# Tuning a minibinder against a folate pathway kinase

The target is 2-amino-4-hydroxy-6-hydroxymethyldihydropteridine diphosphokinase, an enzyme of folate biosynthesis, here from a bacterium of the Terrabacteria group. The site combines a short stretch of strand, neighboring loops and parts of helices.

Target sequence: MLTKAYLALGSNIGDRKNYLVQAIEKLRESEHLEVSQVSEFIETLPEGNLAQPKYFNAAVEISTILSHRELFELTLEIEKELGRDSKGNKDPRTIDIDILLYDNHIVSDEDLIIPHPMMHVRDFVLTPLSQIAADVVHPILGDTVASLHSRKSGY

Starting binder, 68 residues: MTEQQRENFRYLERLFEELLAEGLSERQKEEARKYRREIKRQGAQDLSPEEAEAVVEEVRAFLRKLVQ

Predicted complex (target, then binder):
């Protein structure tokens, strides 16, 4: 059975856009899922104008036959591969992949919480996610992604 | 309460653990700790479905307030 899931991607070191592209390509290489939507890549500036790393963030919609546990293991594998693949002038900590939603399922495992517990307070998640999943309902909060995004942004 | 409502209470306990670990003010942390204790206490009781929904809705109102 195909299940819709939503992932957040982030990179703040090295060639950040390229790491997002590589993560998406590795997702597409899996025989067990299809990438159906990709948001724009959005640059997030650190507060305070200090020389701190900027992020690029994106949201991805997938359809998958993987369980939430198997999907989590795949995200960890991709993070590890891209960390190792970034040697040279590259930083080993190069990509974060978080599961935001796995259909309307509620998961509270020791190392995996779905819906992502912080998604509703993070603009760098809600902004890209709202581009591809505006009408999707957060199964605990009962609000759409669009509503959560509007509340966080003040509009 | 239903099994889905019990799962929702367990999830909310974990949500509040994550919120308390992340950048809340001390006042927000104090209020969040009160909700975490209340969720745990109420989740251990044999609430009606209506009572369980009322608790979750009160928690939702607090979580929405944190965003603003």
């Amino acid at each position: 059975m195909l299940t819709k899931a939503y992932l957040a991607l982030g990179s703040n070191i090295g060639d950040r856009k390229n790491y997002l592209v590589q993560a998406i390509e590795k997702l597409r290489e899996s025989e067990h899922l299809e990438v159906s939507q990709v948001s724009e890549f959005i640059e997030t500036l650190p507060e305070g104008n200090l020389a701190q790393p900027k992020y690029f963030n994106a949201a991805v919609e997938i359809s998958t036959i993987l369980s939430h546990r198997e999907l989590f293991e795949l995200t960890l594998e991709i993070e590890k591969e891209l960390g190792r693949d970034s040697k040279g002038n590259k930083d080993p900590r190069t990509i974060d992949i978080d599961i935001l939603l796995y259909d309307n399922h509620i998961v509270s495992d020791e190392d995996l919480i779905i819906p992502h517990p912080m998604m509703h307070v993070r603009d760098f998640v809600l902004t890209p996610l709202s581009q591809i999943a505006a009408d999707v309902v957060h199964p605990i909060l009962g609000d759409t992604v669009a509503s959560l995004h509007s509340r966080k942004s003040g509009y | 309460m239903t099994e889905q409502q019990r799962e929702n209470f367990r999830y909310l306990e974990r949500l509040f653990e994550e919120l308390l670990a992340e950048g809340l003010s001390e006042r927000q942390k104090e209020e969040a700790r009160k909700y975490r204790r209340e969720i745990k206490r109420q989740g251990a009781q044999d609430l009606s479905p209506e009572e369980a929904e009322a608790v979750v809705e009160e928690v939702r109102a607090f979580l929405r307030k944190l965003v603003q």

The binder's helix 1 lies along the target's I106 to M118 segment and reaches I140, while helix 3 meets the target's H120, I140, L141, D143, R151 and K152. Every residue numbered above 100 belongs to the target, and every substitution is in the binder.

All structures and effects here are computed, so a prediction, not an assay, decides each outcome. Each step modifies the best design so far, the incumbent, and is compared with it.

## 1. N8->Y and E30->R

N8, in helix 1, rests against the target's I140, while E30, in helix 2, makes no consistent target contact. The pair is predicted to diminish binding and is dropped. Y8 reaches I106 as well as I140 and R30 stays clear of the target, but the binder's L19 loses M118. Helix 1 may have shifted slightly, though either substitution could be responsible.

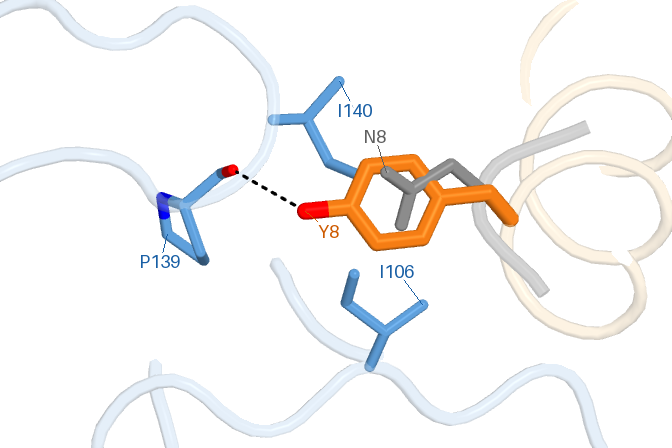
N8->Y near the target's I106, P139 and I140, with the old side chain gray, the new one orange and target residues blue. The close-ups each come from a single predicted structure, whose polar contacts are dashed; the discussion ignores those that don't recur across predictions.

## 2. Y11->F and R60->D

Y11, in helix 1, lies among the target's I106, I113, I114, P115 and I140 and hydrogen bonds to the P115 backbone. R60, in helix 3, bonds to the I140 backbone and leans on L141. Predicted affinity is much lower, and the binder has no reliable placement. Phenylalanine lacks the hydroxyl and aspartate is short and acidic, so both backbone bonds may be lost together.

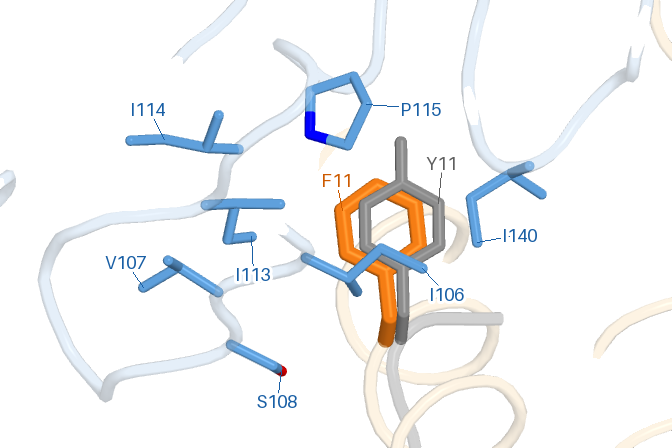
Y11->F with the target's I106, I113, I114, P115 and I140.

## 3. Y11->H and R64->K

Y11 is exchanged along with R64 of helix 3, which bonds to the target's L141 backbone, forms a salt bridge with D143 and lies against the like-charged R151. The modelled interface deteriorates sharply, leaving the docking uncertain. Histidine is smaller and more polar than tyrosine, and lysine has fewer hydrogen bond donors than arginine; either could matter.

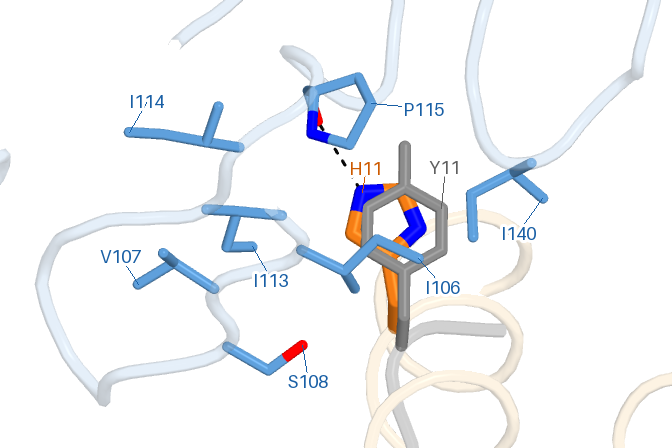
Y11->H amid the target's I106, I113, I114, P115 and I140.

## 4. E7->V and N8->L

In helix 1, E7 grazes the target's I106 and N8 contacts I140. Predicted binding is essentially unchanged, so the incumbent stays. V7 settles against I106, whereas L8 only brushes I106 and I140. A small gain may offset a small loss.

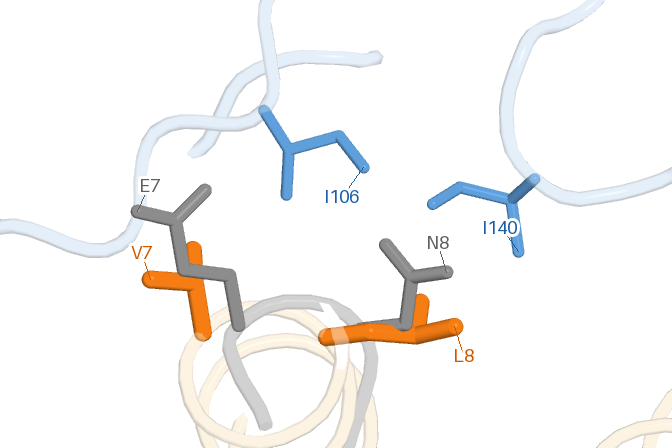
E7->V and N8->L beside the target's I106 and I140.

## 5. L15->Q and V67->G

L15, in helix 1, sits against the target's P117, and V67, at the end of helix 3, meets H120, R151 and K152. Together the substitutions are predicted to boost binding, and this becomes the incumbent. Q15 keeps the P117 contact and adds a hydrogen bond to its backbone, while G67 only skims the target. The new bond is a plausible cause, as is relief of crowding at the helix end, but the step cannot separate them.

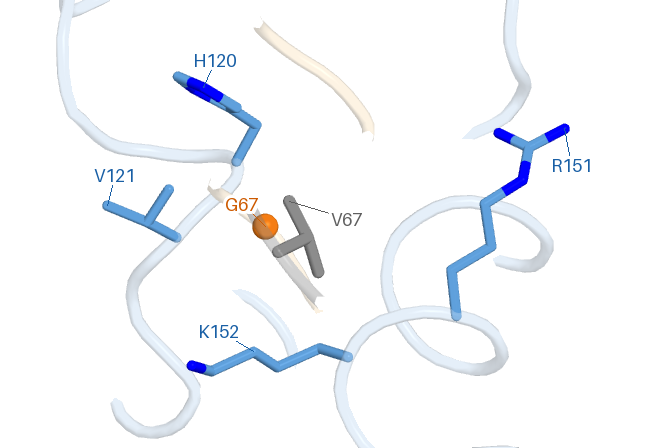
V67->G opposite the target's H120, V121, R151 and K152.

## 6. E22->D and R60->M

In the incumbent, E22, in the loop after helix 1, touches the target's M118 and forms a salt bridge with R122. R60 holds the I140 backbone and lies on L141. This variant is predicted to bind far more weakly and finds no dependable position. Aspartate may fall short of R122, and methionine, though long enough to cover L141, has no side-chain donor for the backbone.

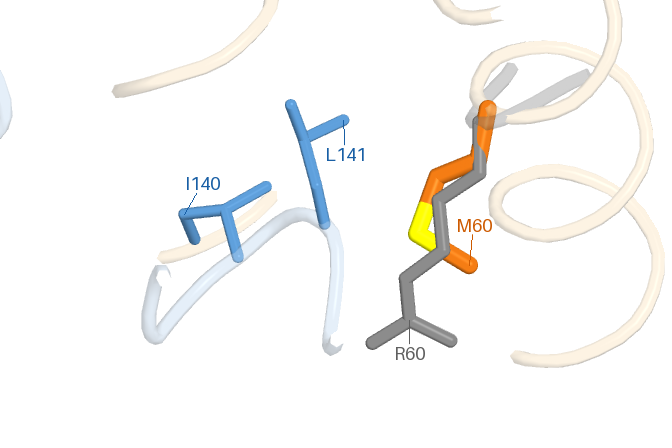
R60->M next to the target's I140 and L141.

## 7. Y11->F and R60->V

The residues replaced are again the ones bonded to the target's P115 and I140 backbones. The combination is computed to be strongly unfavorable, and the complex is too uncertain to read contacts from. As in step 2, the likely cost is losing a polar anchor from each helix, for which hydrophobic side chains apparently do not compensate.

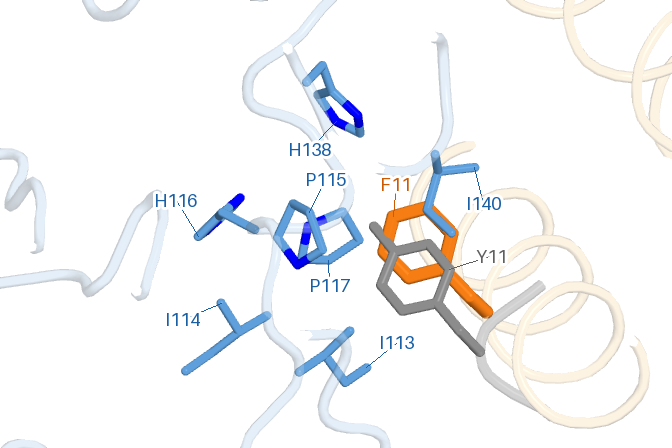
Y11->F with the target's I113 to P117, H138 and I140.

## 8. R14->N

R14, in helix 1, hydrogen bonds to the backbone of the target's D109 and E110 and lies along E110 and I113. This single substitution is predicted to diminish binding severely, with no well-defined binding mode remaining. Here the loss belongs to one position. Asparagine can donate hydrogen bonds, but it probably lacks the reach and positive charge that suit this acidic turn.

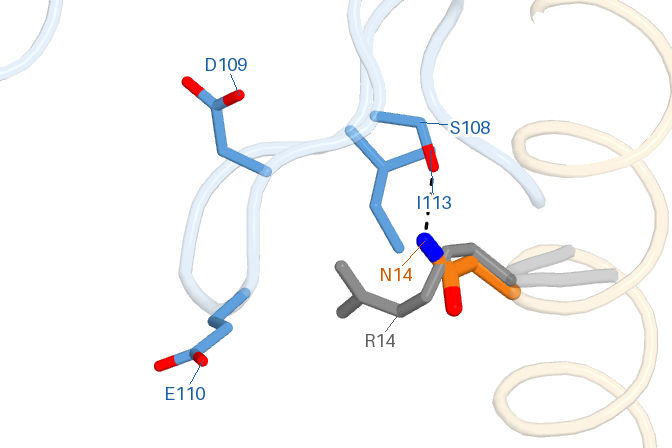
R14->N facing the target's S108, D109, E110 and I113.

## 9. E18->V

E18, in helix 1, contacts the target's I113 and P117. With valine here, predicted affinity is higher, and the substitution is carried forward. V18 keeps P117 and trades I113 for M118. A compact hydrophobic side chain probably suits this nonpolar patch better than a carboxylate with no evident charged partner.

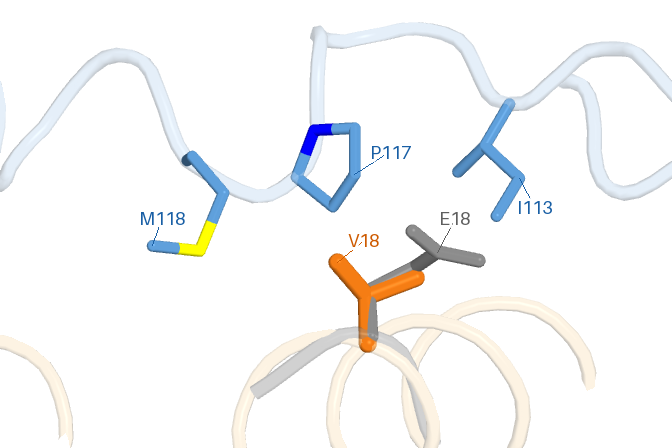
E18->V against the target's I113, P117 and M118.

## 10. N8->R and G67->S

N8 touches the target's I140, and G67 lightly brushes H120, V121, R151 and K152. The modelled interface deteriorates badly, and the incumbent stands. Yet R8 retains I140, and S67 meets H120 and forms a backbone-to-backbone hydrogen bond with K152. These contacts do not explain the loss.

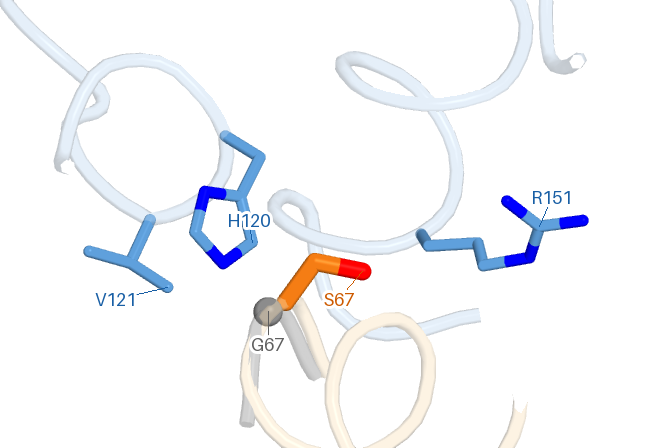
G67->S near the target's H120, V121 and R151.

## 11. L12->N and R60->N

L12, in helix 1, makes only glancing contact with the target's I140, while R60 engages the I140 backbone and L141. Much weaker binding is predicted for the pair. Both asparagines preserve the contacts of the residues they replace, including the backbone bond, although the binder's N8 loses I140. Perhaps L12 helps hold the binder's helices together and a polar replacement loosens them, but the shorter side chain at position 60 could also be at fault.

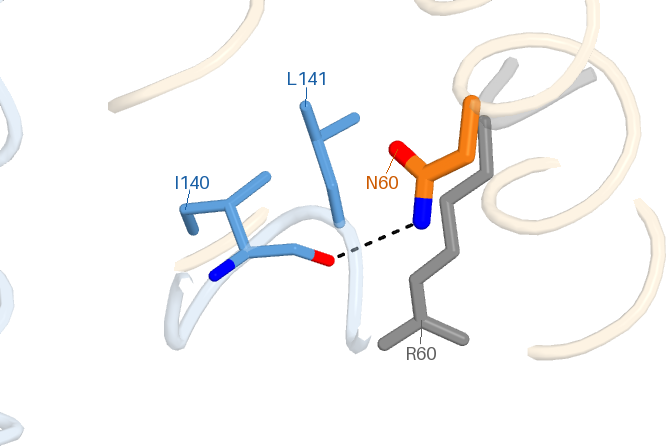
R60->N beside the target's I140 and L141.

## 12. Y11->F and G67->V

Y11 sits in its hydrophobic cradle, bonded to the target's P115 backbone, and G67 is in marginal contact around H120 and K152. Predicted affinity falls steeply. F11 keeps all of tyrosine's nonpolar neighbors but loses the hydrogen bond, and V67 contacts H120, L148, R151 and K152. The missing hydroxyl is a reasonable suspect, although restoring valine also undoes part of step 5.

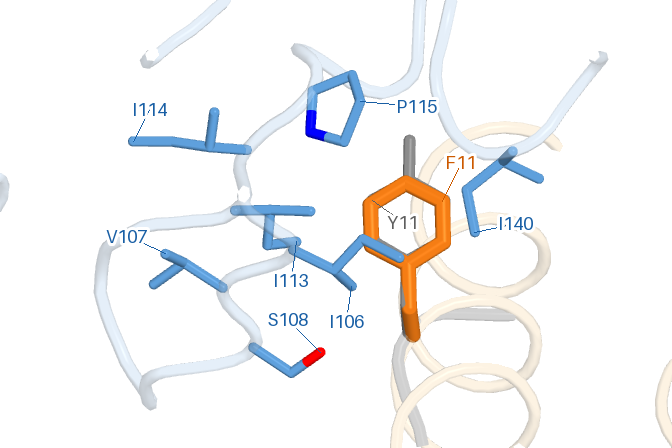
Y11->F among the target's I106, I113, I114, P115 and I140.

## 13. Y11->E and L63->Q

Y11 covers the target's isoleucine cluster, and L63, in helix 3, now rests on both H120 and L141. The substitutions are computed to be highly unfavorable, and the binder cannot be placed with confidence. Putting a charge among isoleucines while making a helix 3 contact polar probably weakens both halves of the interface.

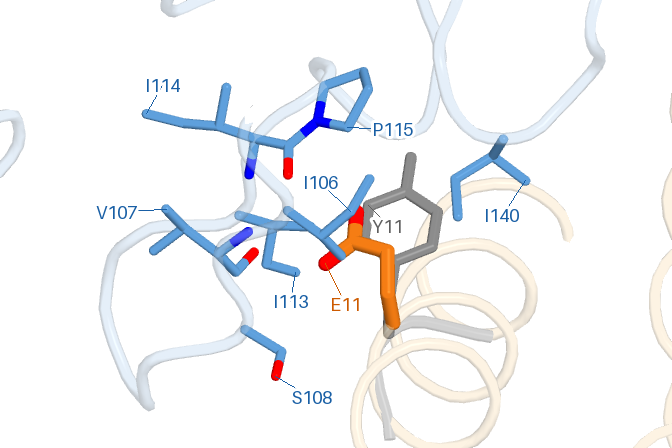
Y11->E, with the variant laid onto the earlier design's pose, near the target's I106, I113, I114, P115 and I140.

## 14. N8->K and V56->L

N8 contacts the target's I140, whereas V56, in helix 3, has no persistent partner on the target. The modelled interface improves, and both substitutions join the incumbent. K8 spans I106 and I140, presumably with its aliphatic stem, and L56 remains off the interface. Y8 reached the same residues in step 1 without a predicted gain, so that contact alone is not a sufficient explanation. L56 may contribute through the binder's own packing.

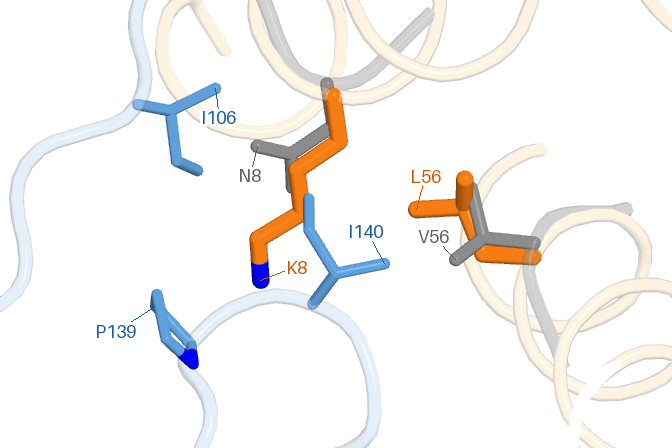
N8->K and V56->L, with the target's I106, P139 and I140.

## 15. R14->Y and L66->Q

R14 grips the backbone of the target's D109 and E110, and L66, in helix 3, just grazes V121. The variant is predicted to bind much more weakly, and its position on the target is unresolved. Tyrosine is large but offers neither arginine's charge nor its multiple donors. Given step 8, losing R14 could suffice, though Q66 may add to the cost.

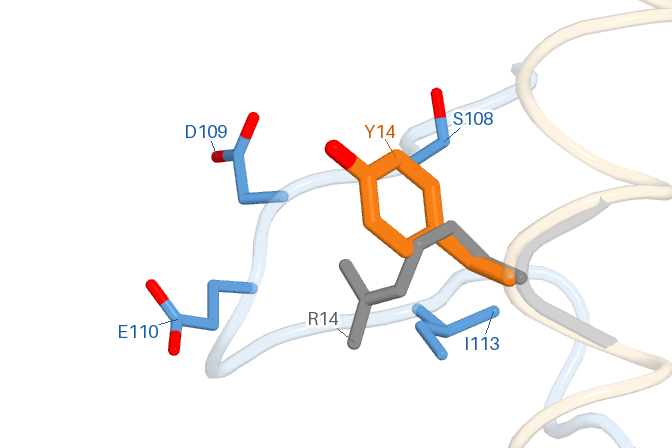
R14->Y opposite the target's S108, D109, E110 and I113.

## 16. Y11->F and R14->E

These helix 1 neighbors bond to the target's backbone, Y11 at P115 and R14 at D109 and E110. Replacing both is predicted to diminish binding greatly. F11 retains the nonpolar contacts without the bond, and E14 exchanges arginine's interactions for a hydrogen bond to S108. Elsewhere in the binder, L12 closes on I140, while E7 loses I106 and L63 loses H120. Lost backbone bonds and a negative charge near an acidic turn are the likely causes.

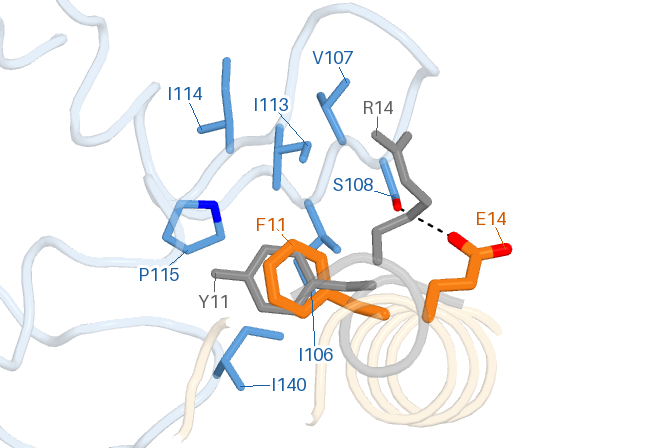
Y11->F and R14->E, with the target's I106 to S108, I113 to P115 and I140.

## 17. L63->W and Q68->E

L63 bridges the target's H120 and L141, and the terminal Q68 lies against R151. Predicted affinity is far lower, so neither substitution is kept. W63 holds H120 but loses L141, E68 scarcely reaches R151 despite its complementary charge, and the binder's R14 picks up S108. Tryptophan may be too bulky for leucine's place, though its effect is not isolated.

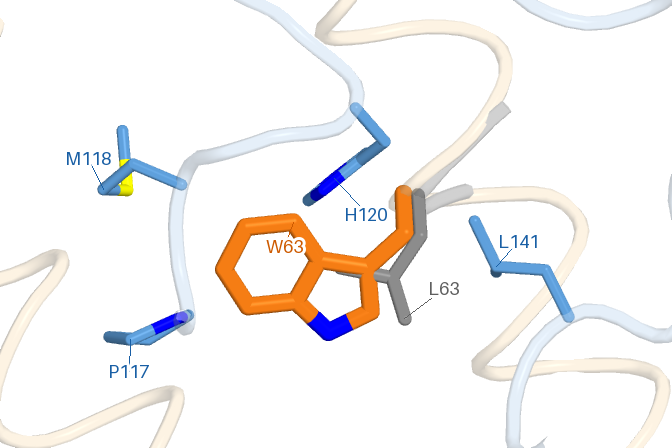
L63->W near the target's P117, M118, H120 and L141.

## The resulting design

The best design is the incumbent from step 14, carrying N8->K, L15->Q, E18->V, V56->L and V67->G. It is predicted to bind far more tightly than the starting design, with a confidently modelled interface.

Final sequence: MTEQQREKFRYLERQFEVLLAEGLSERQKEEARKYRREIKRQGAQDLSPEEAEAVLEEVRAFLRKLGQ

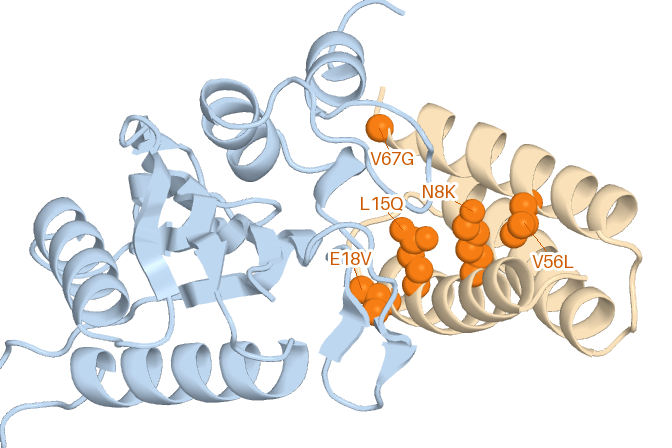
The whole final complex, with the target pale blue, the binder pale orange and side chains that differ from the start as orange spheres.

## What this target wants

The predictions favor a binder that hydrogen bonds to the target's exposed backbone and covers the hydrophobic residues alongside. In helix 1, that means arginine at position 14 for the D109 and E110 turn, and tyrosine at 11 to lie among the isoleucines and bond to P115. The evidence for R14 is direct; every Y11 replacement fares far worse, but always with a second substitution.

Along the same helix, the predictions prefer a small hydrophobic residue at 18, against the target's P117 and M118, which the binder's L19 and E22 also help cover. Glutamine at 15, bonding to the P117 backbone, is favored together with glycine at 67, and lysine at 8 together with leucine at 56.

In helix 3, the favored design keeps R60 and R64 for the target's I140 and L141 backbone and D143, with L63 against H120 and L141, although these too change only in pairs. The predictions argue against shortening the arginines, making position 14 acidic, removing the Y11 hydroxyl, or putting polar or oversized side chains at 63. Extra contact at positions 8 and 67 does not by itself promise a better modelled interface.